The target is Dopa 4,5-dioxygenase from Pseudomonadota: MVEKIPAGASRVPAVEKDIQAIRTIQSYHAHIYFETPEQRLIAERIRAEIALRFSVLLGRWHDVPVGPHALPMYQVAFMPEAFARFAPWLMLNRCGLTVLLHPNTGQPRADHTDHAVWMGQKLEIRHLQQLPENGGPEPDYIPNTAPTMSP

The starting design is a 94-residue minibinder: GENVYLVFPYKPGPVFDEDAAIEGAAAAIKELPELSDLTEKEAKQFAWSVVWRADQHQLGEPLPGDRLKIRIPKAAFDALRDSAIKIVAEREAQ

The site consists mostly of target loops, around Arg60 to Pro68 and His127 to Pro139. From the binder's second helix, Trp48 and Trp52 rest against target Gly67, Pro68 and Leu131, while Arg53 and Asp55 form salt bridges with target Glu138 and Arg60 respectively. The third helix lies along target Pro132 to Pro137.

All structures and binding effects here, however plausible, are computed rather than measured. Each design is made from, and compared with, the best one so far, called the reference. Target residues are marked as such, and all others belong to the binder.

Would Ala79Glu help or hurt the starting design's interaction with the target?

Result: It is predicted to help greatly. In the third helix, Ala79 only grazes target Asn134, Gly135 and Gly136, whereas the longer glutamate settles against target Asn134. The extra reach may matter, but Ser49 and Ala76 lose packing, so the contacts hardly explain so large a gain. This design becomes the reference.

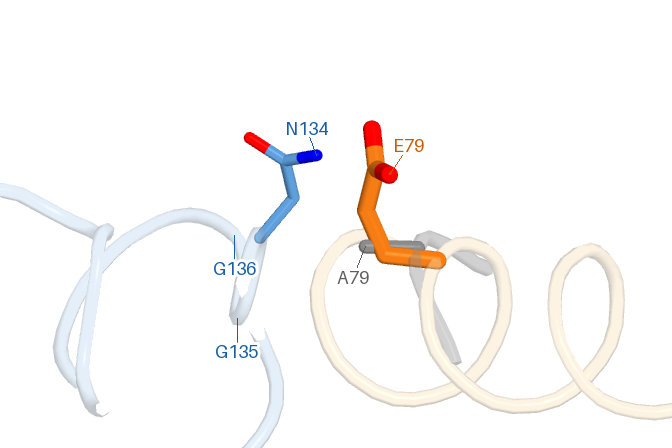
Ala79Glu beside target Asn134, Gly135 and Gly136, with the old side chain gray, the new one orange and target residues blue. Dashes in these pictures mark polar contacts in a single prediction; the text follows the consensus of the predictions, so the two can differ.

What is the effect of Arg91Leu on binding?

Result: Very favourable, as predicted binding improves greatly. Arg91, late in the third helix, has no lasting partner, while leucine packs against target Gln129. A compact nonpolar side chain may settle there more readily than a flexible charged one. Elsewhere, Phe16 meets target Arg60, and Gln45 takes over from Ser49 in hydrogen bonding to target Gln130. The edit is carried forward.

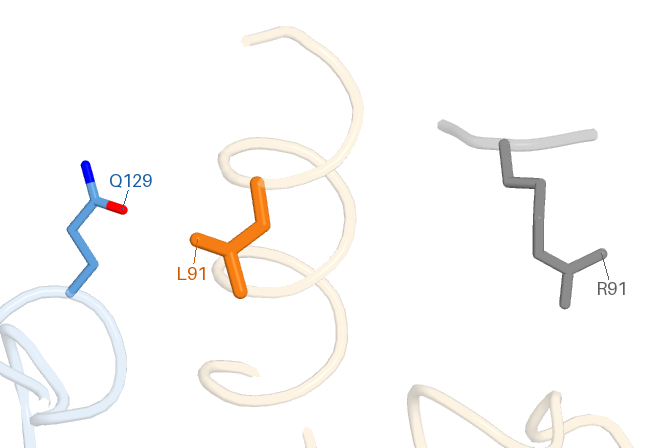
Arg91Leu beside target Gln129, with the old binder laid onto the new pose.

Is the Leu80Glu variant predicted to bind more strongly?

Result: No, it appears comparable. Leu80 in the third helix lies against target Pro132 and Gly135, and glutamate gives up that packing. New contacts from the binder's Tyr10 to Pro14 loop to target Arg60 and Asp63 may compensate. The reference keeps leucine.

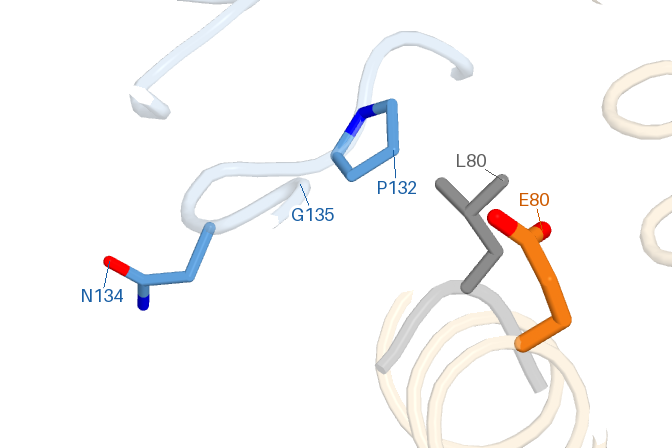
Leu80Glu with target Pro132, Asn134 and Gly135.

Is this binder improved by Gln56Met, Leu59Lys and Leu80Ser together?

Result: It appears not; predicted binding worsens. Gln56 in the second helix hydrogen bonds to target His29 and, through its backbone, to target Gln75. Methionine lacks the side-chain amide and sits at target His62 and Val66 instead. Loop residue 59 moves from target Pro139 to target Arg60, bringing like charges together, and the small Ser80 loses leucine's packing. Any of these could contribute, and none is kept.

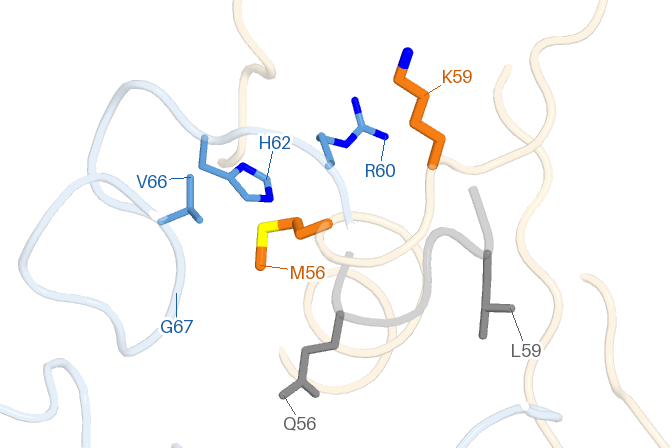
Gln56Met and Leu59Lys with target Arg60, His62 and Val66, the old binder laid onto the new pose.

How do Trp52Asp, Gln56Asn and Ile87Thr affect affinity for the target?

Result: Predicted affinity falls sharply. In the reference, Trp52 lies against target Pro68, Pro108 and Leu131, Gln56 bonds to target His29, and Ile87 rests on target Gln130. The variant cannot be placed reliably, so its contacts are unknown. Replacing a large ring with a small acid among nonpolar neighbours is a plausible cause, though the other edits may share the blame. The reference stands.

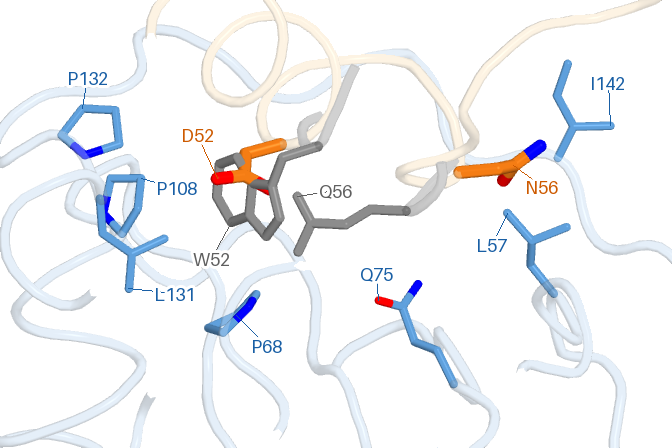
Trp52Asp and Gln56Asn laid onto the earlier design's pose, with target Pro68, Gln75, Pro108 and Leu131.

Does Ala75Glu affect how the binder binds the target?

Result: It is not predicted to. Both side chains meet target Pro137 from the third helix, and the added carboxylate finds no partner. Alanine stays.

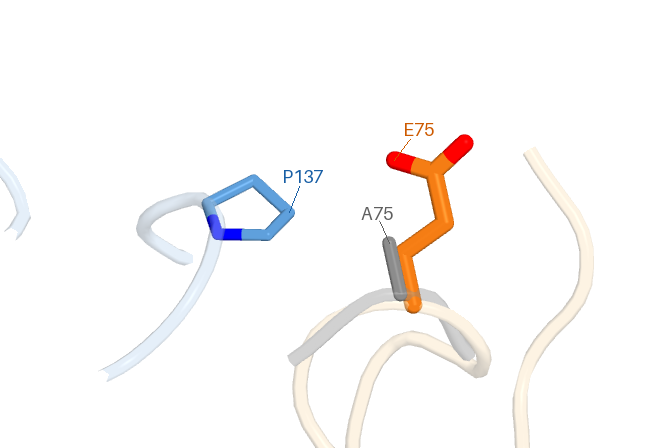
Ala75Glu next to target Pro137.

Would Glu42Gln help or hurt the interaction?

Result: Neither, really, according to the prediction. This second-helix position makes no steady contact as acid or amide, which probably explains why its charge matters little. The edit is not kept.

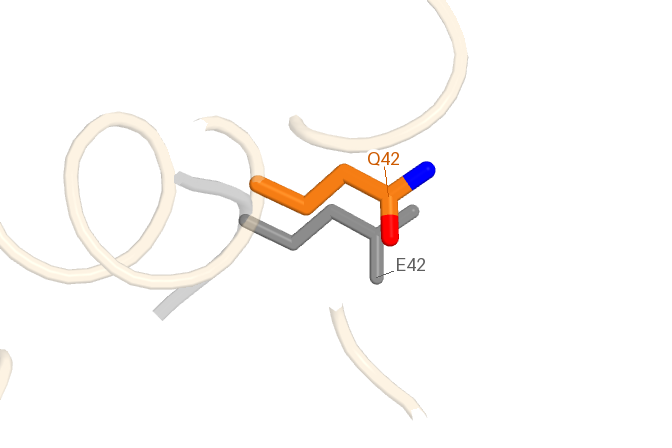
Glu42Gln, with no target residue close enough to be drawn.

What effect does the reversal Glu79Ala have on binding?

Result: Neutral, with predicted binding about the same. Glu79 now lies along target Asn134, Gly135 and Gly136. Alanine still reaches target Asn134, and Arg53 gains a salt bridge to target Glu138. Despite its earlier benefit, glutamate seems dispensable in the binder carrying Leu91, although the reference retains it.

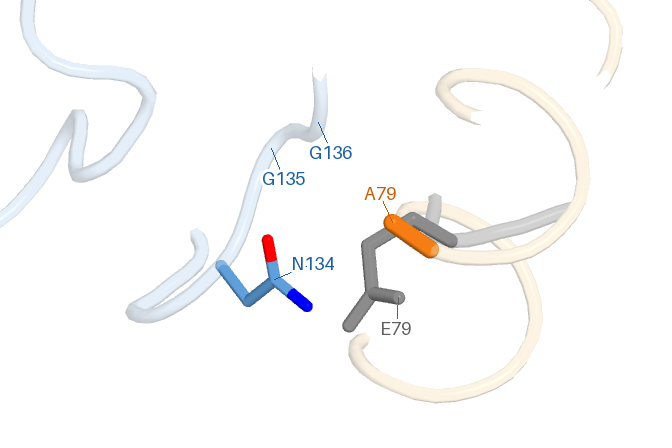
Glu79Ala beside target Asn134, Gly135 and Gly136.

Is the Glu18Lys variant predicted to bind more strongly?

Result: No, it is predicted to bind far more weakly. Glu18 in the first helix rests on target Val66 and hydrogen bonds to the backbone of target Gly67. Lysine only brushes them, and its side chain cannot accept a backbone hydrogen bond as a carboxylate can. Phe16, Trp48 and Gln56 also lose packing, suggesting that Glu18 steadies a wider area. Glutamate stays.

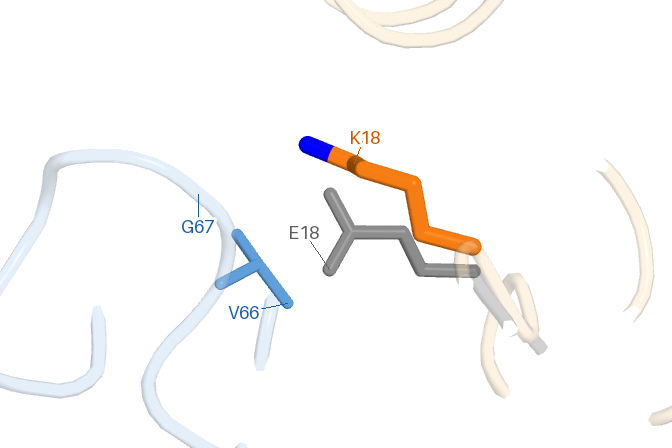
Glu18Lys with target Val66 and Gly67.

Is this binder improved by His57Ser?

Result: It appears not; predicted binding hardly changes. At the end of the second helix, His57 hydrogen bonds to target Glu138 and leans on target Pro139. Serine does neither and only skims target Leu57 and Gly59. A new salt bridge from Arg53 to target Glu138 may offset the loss. The reference is unchanged.

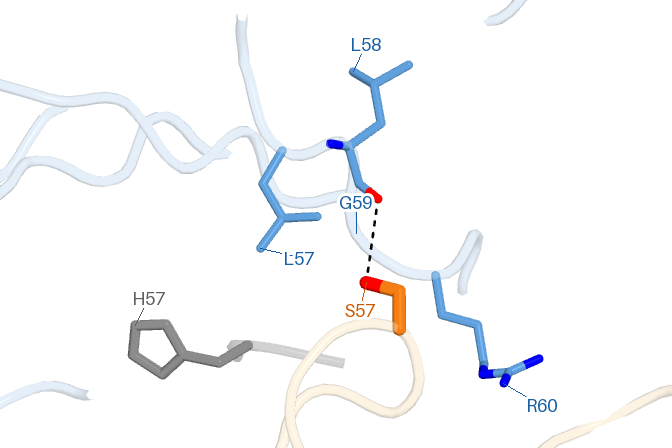
His57Ser near target Leu57 to Arg60, with the old binder laid onto the new pose.

What do Glu18Tyr, Trp52Tyr and Ala75Val do to affinity?

Result: Computed affinity decreases. Tyr18 keeps contact with target Val66 but loses the bond to target Gly67. Tyr52 still meets target Pro68 and Leu131, leaves target Pro108, and hydrogen bonds to target His69 and His112. Val75 sits on target Pro137 as alanine does. The lost backbone bond would fit the Glu18Lys result, but these edits are not separated. All are dropped.

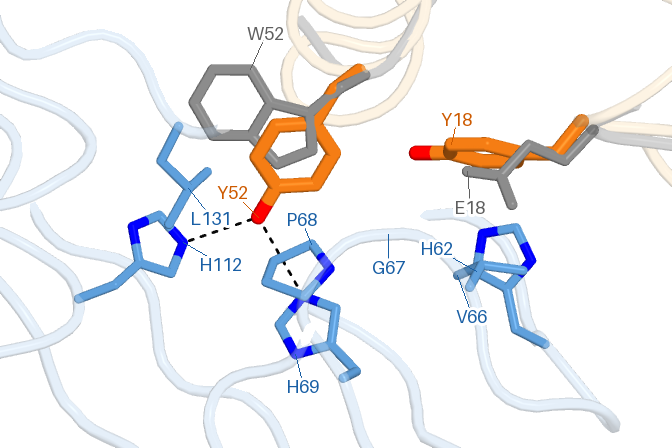
Glu18Tyr and Trp52Tyr among target Val66, Gly67, Pro68, His69, His112 and Leu131.

Does His57Asn change how the binder binds?

Result: It doesn't appear to in the prediction. Asparagine stays against target Pro139 but loses the hydrogen bond to target Glu138, which again pairs with Arg53. That bond therefore looks replaceable. The reference keeps histidine.

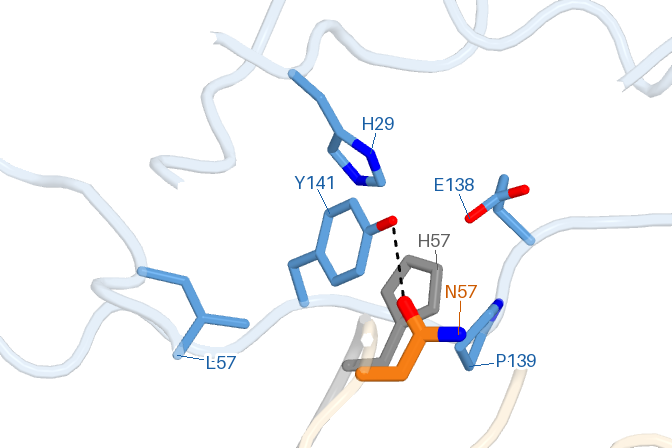
His57Asn with target His29, Glu138 and Pro139.

Would Gln45Lys, Ala76Ser and Glu79Thr help or hurt?

Result: They are predicted to hurt. In the second helix, Lys45 keeps packing and a side-chain hydrogen bond with target Gln130, but loses glutamine's bond to that residue's backbone. Ser76 remains marginal, and Thr79 covers the same target residues as glutamate. This suggests a cost at position 45, though contacts also shift elsewhere and no edit is isolated. The reference stands.

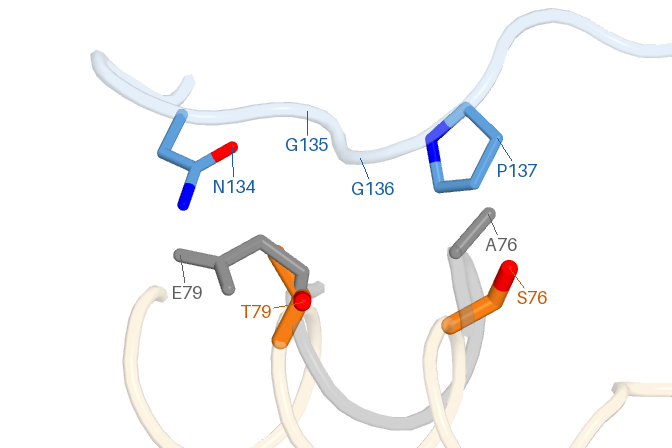
Ala76Ser and Glu79Thr along target Asn134 to Pro137.

What is the combined effect of Gln45Leu, Arg53Thr and Ser83Tyr?

Result: Unfavourable, as modelled binding suffers. Leu45 touches target Gln130, but its side chain cannot hydrogen bond. The short Thr53 loses arginine's bonds to the backbone of target Gly135 and Pro137 and its packing on target Pro139. In the third helix, Tyr83 trades a bond to target Asn134 for packing and backbone bonds along target Gln129 to Pro132. The losses may outweigh these gains, and no edit is kept.

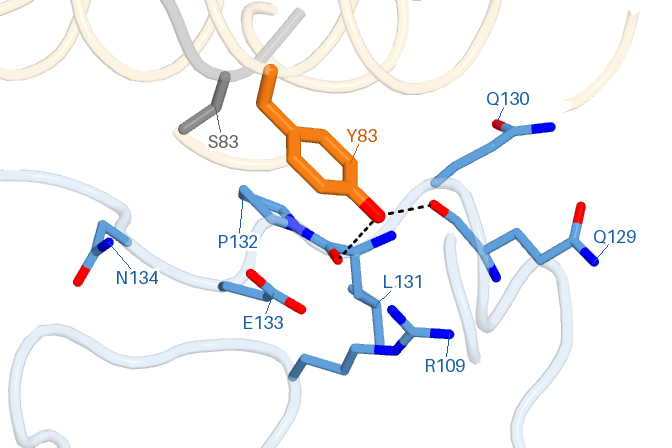
Ser83Tyr with target Arg109 and Gln129 to Asn134.

Is the Glu90Phe variant predicted to bind more strongly?

Result: No, it appears comparable. Glu90 in the third helix pairs with target Arg109 but also sits near the like charge of target Glu133. Phenylalanine removes both attraction and repulsion and rests on target Gln129, so the effects may cancel. Glutamate stays.

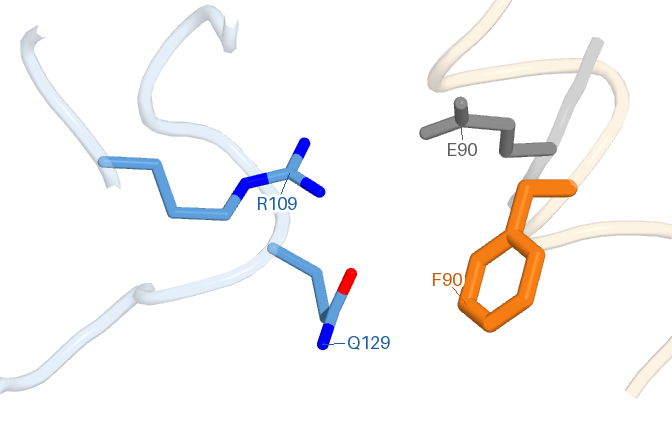
Glu90Phe beside target Arg109 and Gln129.

Is this binder improved by Leu35Asp, Gln58Asn and Glu79Ala?

Result: It appears so; predicted binding improves. Loop position 35 has no steady target contact in either form. In another loop, Gln58 bonds to the backbone of target Leu58 and touches target Gly59, whereas the shorter asparagine rests on target Leu57. Ala79 largely withdraws from target Asn134 to Gly136.

Elsewhere, the backbones of Lys11 and Gly13 gain hydrogen bonds to target Arg60, and that of Pro14 to target Asp63. Arg53 loses its bonds to the target backbone, and Asp55 its salt bridge to target Arg60. This resettling may underlie the gain, but no single edit can be credited. All three enter the reference.

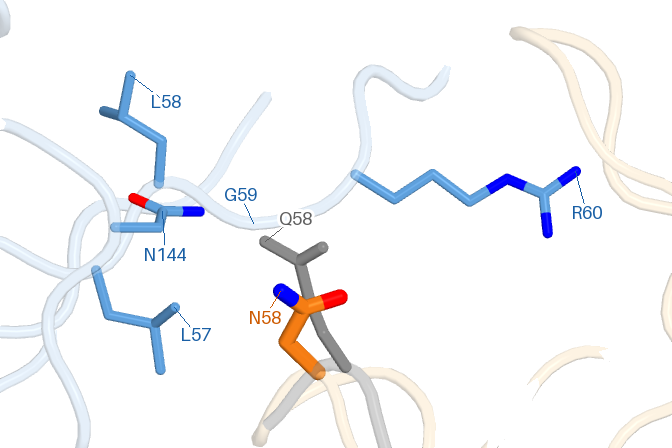
Gln58Asn with target Leu57 to Arg60 and Asn144.

How does Ala75Glu affect the affinity of this reference?

Result: There is no discernible effect on predicted affinity. As before, either side chain rests on target Pro137 and the charge adds no interaction. Alanine is retained.

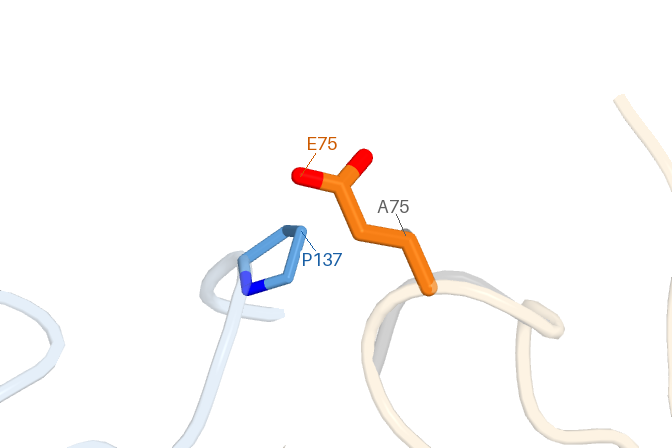
Ala75Glu beside target Pro137.

Does His57Phe affect how the binder binds the target?

Result: It is not predicted to make much difference. Histidine here touches target Pro139, and phenylalanine also reaches target His29 and Glu138. Asp55 regains its salt bridge to target Arg60, but Lys11, Gly13 and Phe16 lose their hold on that residue, perhaps an even exchange. The edit is not kept.

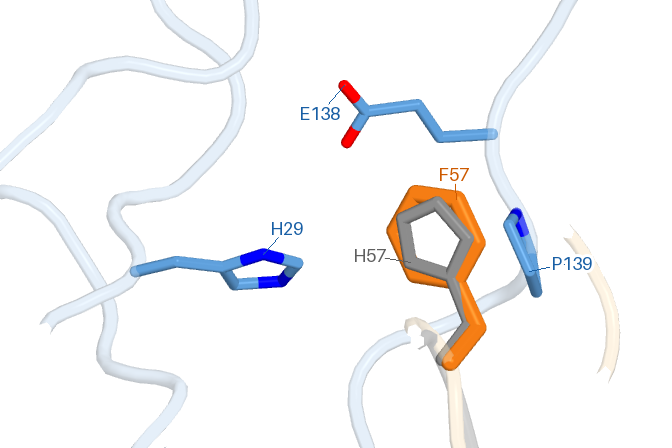
His57Phe with target His29, Glu138 and Pro139.

The best design overall carries Leu35Asp, Gln58Asn and Arg91Leu, has a confidently modelled interface, and is predicted to bind far better than the start: GENVYLVFPYKPGPVFDEDAAIEGAAAAIKELPEDSDLTEKEAKQFAWSVVWRADQHNLGEPLPGDRLKIRIPKAAFDALRDSAIKIVAELEAQ

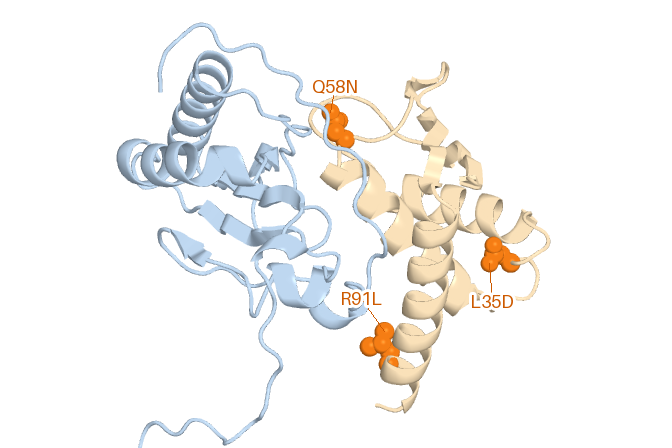
The whole final complex, with the target pale blue, the binder pale orange and side chains that differ from the start as orange spheres.

What does this target want from a binder?

The predictions favour glutamate at 18, bonding to the backbone of target Gly67, and leucine rather than arginine at 91, against target Gln129. Single edits support both. Combined edits suggest, less firmly, keeping tryptophan at 52 against target Pro68, Pro108 and Leu131, hydrogen-bonding glutamines at 45 and 56 for target Gln130 and His29, and a long arginine at 53. The best design also sets Trp48 against target His127 and Leu131, and the Tyr10 to Phe16 loop along target Arg60 to Val66, though neither is tested by an edit. Asp35 and Asn58 are favoured only as a group with Ala79.

Positions 42, 57, 75, 80 and 90 tolerate the single edits tried without predicted gain, and the value of glutamate at 79 depends on the rest of the binder. The predictions argue against lysine at 18, and against combinations that put a small acid at 52 or remove the amides at 45 or 56.